# Mutating a minibinder against a CopG family protein

A lone tryptophan sat on a helix at one side of the binding site, alongside a strand with exposed backbone and a largely hydrophobic surface. The target was a ribbon-helix-helix protein of the CopG family from a Desulfurococcaceae archaeon, and its partner was a 74-residue minibinder. All structures and binding outcomes here came from computation, and none was measured.

Target sequence: MCGKFGIYVPEDLMRELEECMKSLGVRNKSLVIREALRLFISEHKWRAGGPILGVISVVYDHEVRGVDAKLTDIQHDYLNEIISALHIHVDRRNCMLILALKGRFRTSEQSLEGDH

Starting binder: DVLALVASLAELAADARRENDDDDEGIRLAAAVIKVGDRIITARFVYVYDGDGREVEVDFYDDDGNLVYRLRVQ

Computed backbone of the complex, before any changes:
Amino acid sequence: MCGKFGIYVPEDLMRELEECMKSLGVRNKSLVIREALRLFISEHKWRAGGPILGVISVVYDHEVRGVDAKLTDIQHDYLNEIISALHIHVDRRNCMLILALKGRFRTSEQSLEGDH
Amino acid sequence: DVLALVASLAELAADARRENDDDDEGIRLAAAVIKVGDRIITARFVYVYDGDGREVEVDFYDDDGNLVYRLRVQ
């Protein structure tokens, strides 16, 4: 089902849109707006989440006090989500922590950290 | 809850930056590749300044480079 509707776009936003379109060589405002709507809709659909399998890695300076301890606490707090953890010394100061993850991506509420 | 884990890492990064105004000296996200259902996303820490405070945001992108979700962390 398709539809038409009117919108008000502030002058400065319209100018920015047109400059961006010119830079990219895009002439079709409707195409640009449809892609912007897809992003907005995708972000809200992402709230449903889903099953996850993934890898995350962080690089940290192990000489910064507190960082090692906090990373250890985080790993303990999320033992159920972590399949495996690999710790690598990159150089004298820098370490890399690689976490293989499983679980569910839950996006509707991120304020439930009170469980700690 | 993987999102809560990512938020905890972002909070740690923001805390580490509080001790140094210029650059992140503690922890940074090097890579994040996550499959959610049929989709693959990547994450990036972004520091957002809102007046008096600094906060961190985790932006998730699909494999075409489109931003698909934004997680704000304080």

The binder's first helix lay against target I74 and Y78, its first strand paired with the target strand from L53 to V59, and several side chains gathered around the target's tryptophan, W46. Each round mutated the parent, meaning the best binder so far.

## Round 1: L5W, A30M and L71T

Together, L5W, A30M and L71T were predicted to bind far worse, with no reliable placement on the target. Binder L5 had rested against target Y78 and L101, A30 had paired with the backbone of target S57, and binder L71 had made no steady contact. The larger side chains may have crowded the interface, but their effects could not be separated.

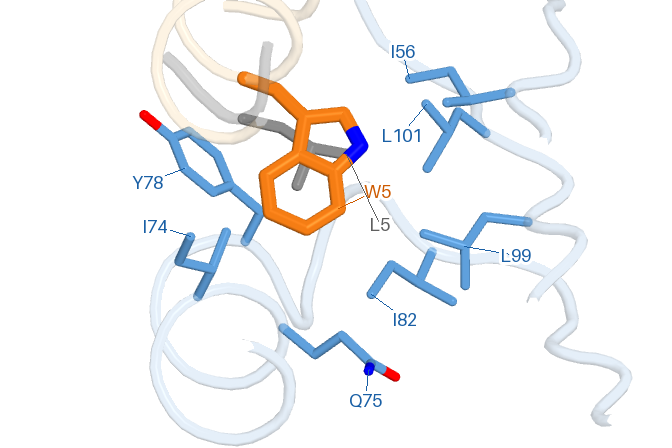
L5W near target Y78 and L101, with the old side chain gray, the new one orange and target residues blue. In every panel, a dashed line is a polar contact in that particular model; the text follows the consensus of the predictions, so the two can differ.

## Round 2: L5G, L9Y and Y69N

Computed binding went down sharply with L5G, L9Y and Y69N, leaving the complex uncertain. In the parent's helix, L5 had met target Y78 and L9 had met target I74, while Y69 in the fourth strand touched target W46. Glycine removes a side chain and loosens helices, tyrosine adds bulk, and asparagine lacks an aromatic face, so any could have contributed.

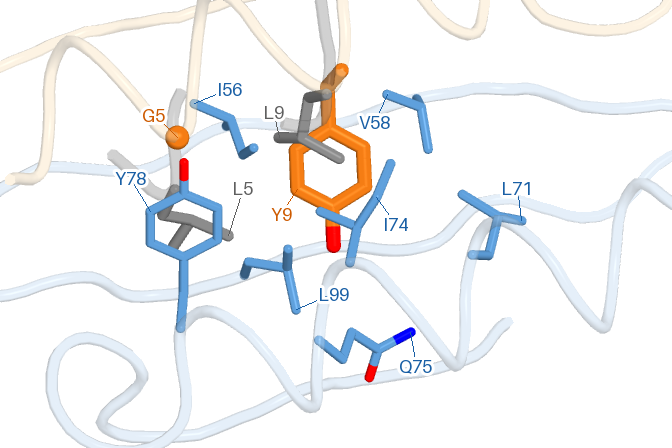
L9Y and L5G beside target I56, I74 and Y78.

## Round 3: G26P

G26P was predicted to bind better and became the parent. In the loop before the first strand, proline kept glycine's backbone hydrogen bond to target D61 and added packing against target V64, although binder L29 and A32 eased off target I56. The ring probably helped by supplying nonpolar surface and stiffening the loop.

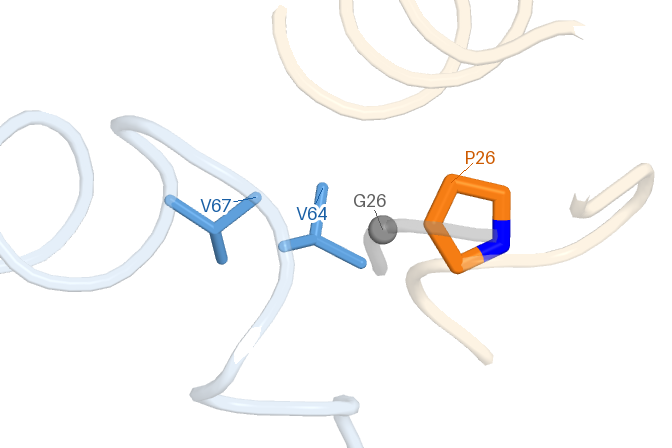
G26P with target V64 and V67.

## Round 4: L5N, L12F and A31E

The modelled interaction got much weaker with L5N, L12F and A31E, and no dependable arrangement emerged. Binder L5 had contacted target Y78 and I82, L12 had lain against target K70, L71 and I74, and A31 had paired with target S57. Burying polar groups or forcing in a phenyl ring could each have been costly.

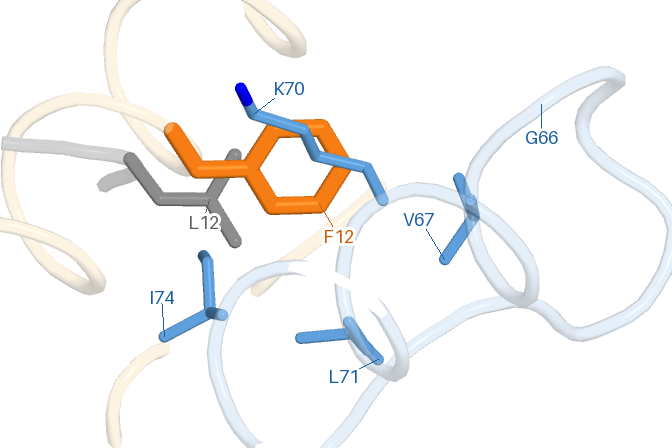
L12F beside target K70, L71 and I74.

## Round 5: A30S

A30S was predicted to bind more weakly. This first-strand position kept its backbone pairing with target S57 and exchanged packing on that residue for additional hydrogen bonds. A hydroxyl must shed water to enter an interface, and the new bonds may not have repaid that cost.

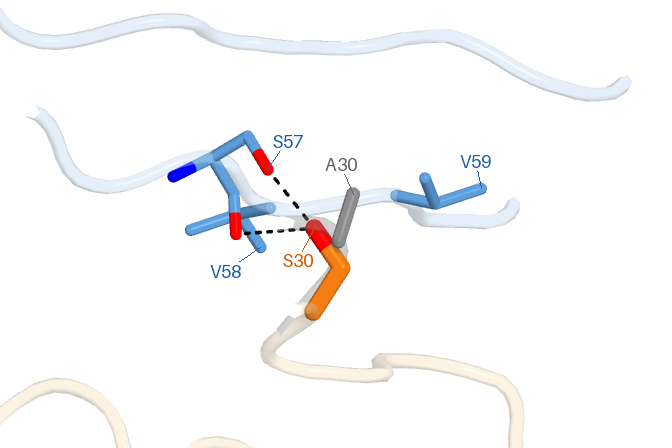
A30S against target S57, V58 and V59.

## Round 6: I27Y

With I27Y, computed binding went down steeply, and the binder could not be placed with confidence. The loop isoleucine had nestled against target Y60 and V67. A long, rigid ring with a polar tip plausibly fitted that space poorly.

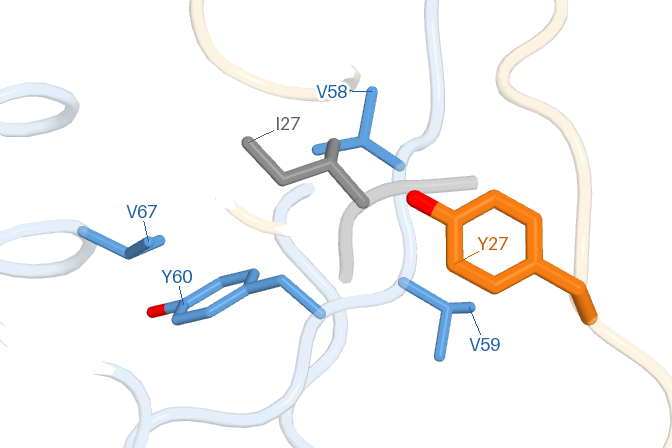
I27Y laid onto the parent's pose, near target Y60 and V67.

## Round 7: P26R

P26R left predicted binding about the same, so proline stayed. Arginine preserved the backbone bond to target D61 and the contact with target V64, and added a salt bridge to D61. That attraction may have been offset by the loss of proline's rigidity.

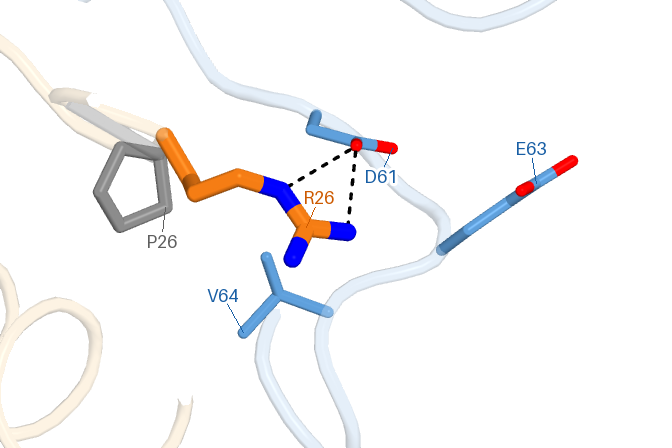
P26R with target D61, E63 and V64.

## Round 8: I27N, A30V and Y69Q

The combination of I27N, A30V and Y69Q was predicted to bind far more weakly and gave no trustworthy complex. Binder I27 had contacted target Y60 and V67, A30 target S57, and Y69 target E43 and W46. Replacing two packing side chains with amides was a plausible cause, though valine's bulk could also have mattered.

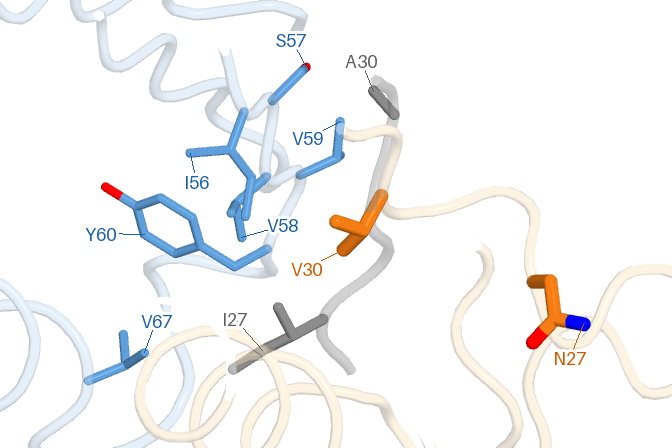
A30V and I27N near target S57, Y60 and V67.

## Round 9: V68I

The modelled interaction got stronger with V68I, which was carried forward. Valine in the fourth strand had touched target W46, and isoleucine reached target S42 as well. Its extra carbon seemed to fill space beside the tryptophan while retaining the branched shape that suits strands.

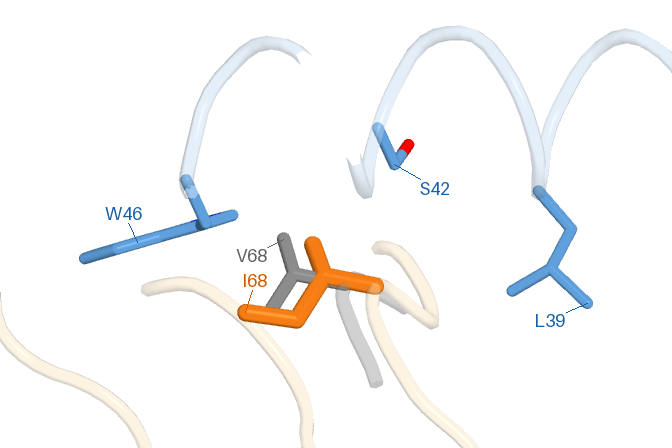
V68I beside target L39, S42 and W46.

## Round 10: K35R

Computed binding held about level with K35R, which was not kept. Both residues paired with target L53 through the first strand's backbone, so exchanging one positive side chain for another apparently mattered little.

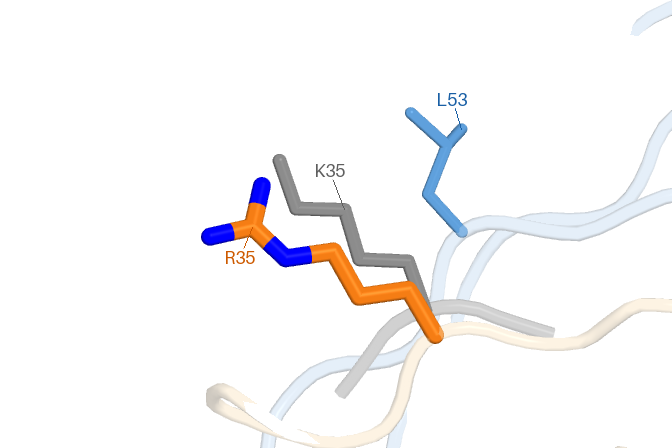
K35R next to target L53.

## Round 11: V2L, N66Q and I68E

A variant carrying V2L, N66Q and I68E was predicted to bind much worse. Binder L2 kept target I52 and traded target E81 for L101, while Q66 gained a loop contact with target R38. Binder E68 hydrogen-bonded to target S42 but no longer covered W46. Elsewhere, binder D23 and R39 approached like charges on target D61 and K45. Losing tryptophan packing was a reasonable suspect, but I68E was never tested alone.

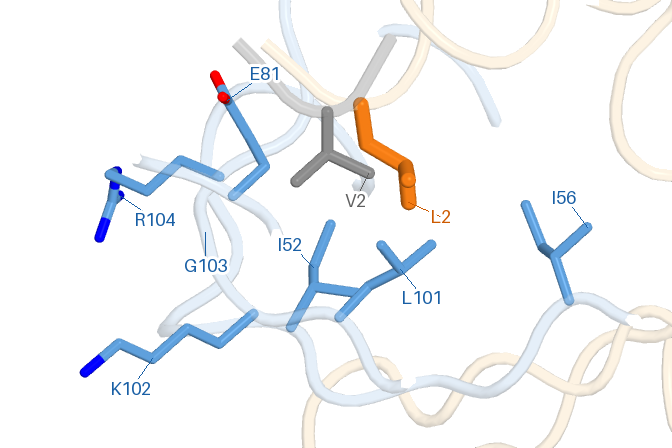
V2L among target I52, E81 and L101.

## Round 12: L5M

L5M made little difference to predicted binding, and leucine remained. Methionine retained the helix's contacts with target Y78 and I82 and extended to target L99 and L101, while binder L3 lost target R106. The cost of ordering a flexible side chain may have cancelled the wider reach.

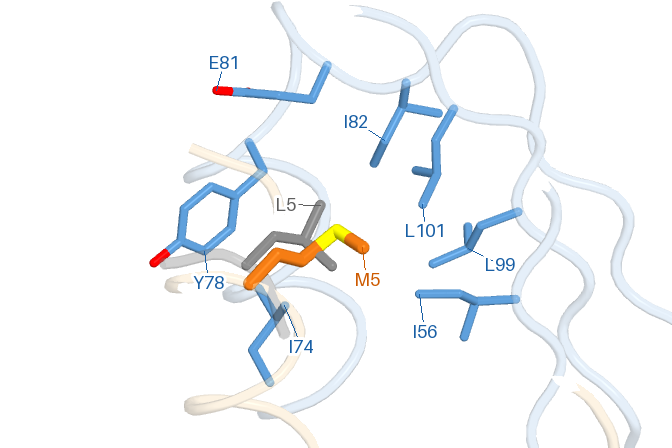
L5M among target Y78, I82, L99 and L101.

## Round 13: L29E, A31V and I34L

With L29E, A31V and I34L, all in the first strand, the design was predicted to bind more tightly and became the parent. Binder L29 had only grazed the target strand, whereas E29 formed a backbone hydrogen bond with target V59. Binder V31 still paired with target S57, and L34 still met target I52.

Nearby, binder E19 gained a salt bridge to target K70, and binder I27 shifted from target Y60 and V67 to V58. The strand may have settled into a better fit, although no single mutation could be credited.

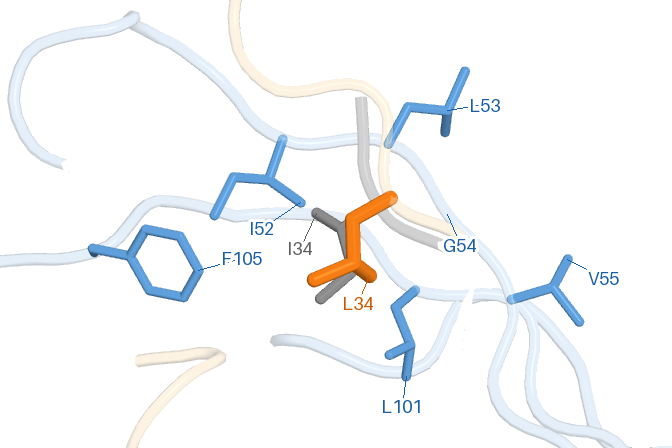
I34L near target I52, L101 and F105.

## Round 14: A4P, V36M and Y69R

The modelled interaction was essentially unchanged by A4P, V36M and Y69R, so none was adopted. Binder P4 kept alanine's contacts with target Y78, and M36 stayed on target W46 and I52 but traded F105 for G50. Binder R69 gave up target W46 and R47 while forming a salt bridge with target E43. Gains and losses may have balanced.

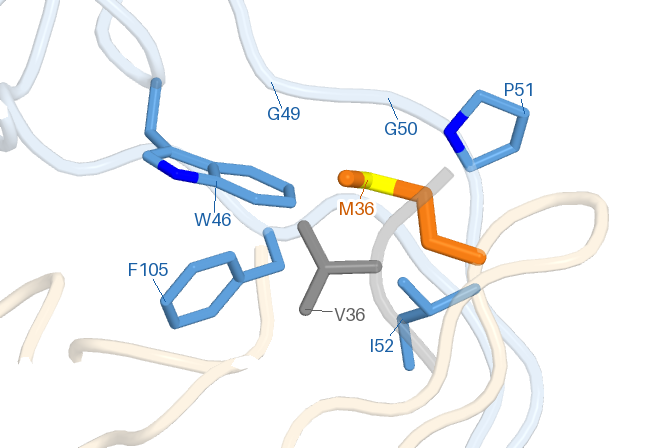
V36M beside target W46, I52 and F105.

## Round 15: A4P

On its own, A4P was predicted to bind far worse. This position near the helix's start still touched and hydrogen-bonded to target Y78. However, binder S8 lost its hydrogen bond to Y78, E19 its salt bridge to target K70, and P26 its backbone bond to target D61. Proline may have shifted the helix in a way that the accompanying mutations offset in round 14, though the contacts did not show how.

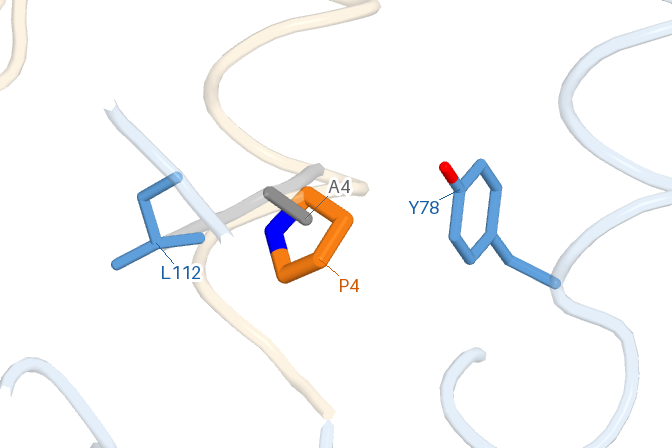
A4P with target Y78 and L112.

## Round 16: A32V

Computed binding stayed about the same with A32V, and the parent was retained. Both side chains rested on target I56 from the first strand. There appeared to be room for valine, but no clear reward.

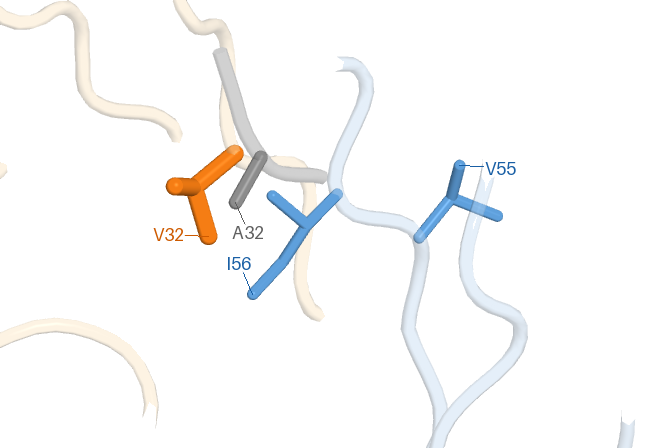
A32V against target V55 and I56.

## The final design

The best design was the parent from round 13, carrying G26P, L29E, A31V, I34L and V68I. It was predicted to bind far better than the start, with a confidently modelled interface.

Final binder: DVLALVASLAELAADARRENDDDDEPIREAVAVLKVGDRIITARFVYVYDGDGREVEVDFYDDDGNLIYRLRVQ

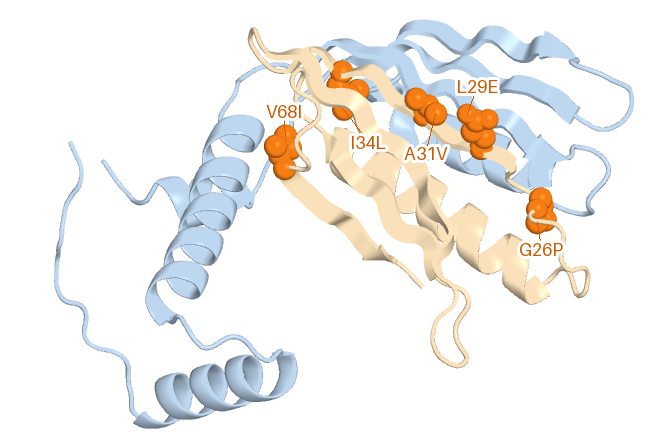
The final complex, with the target pale blue, the binder pale orange and side chains that differ from the start as orange spheres.

## What this target wants from a binder

The predictions favored a binder strand, positions 28 to 35, paired through its backbone with target L53 to V59. Alanine was preferred to serine at binder position 30, while 32 and 35 tolerated conservative changes. In the preceding loop, proline or arginine suited position 26, and isoleucine suited 27.

On either side, the predictions favored nonpolar packing. Binder leucines 5, 9 and 12 covered the surface around target I74 and Y78, with methionine also acceptable at 5. Binder V36, I68 and Y69 surrounded target W46, and binder V2 and L34 met target I52.

The clearest things to avoid were tyrosine at binder position 27 and proline alone at 4. Combinations that put polar residues at 5, 27 or 68 also fared badly in the models, though individual blame remained uncertain. Extra hydrogen bonds or salt bridges did not reliably raise computed binding.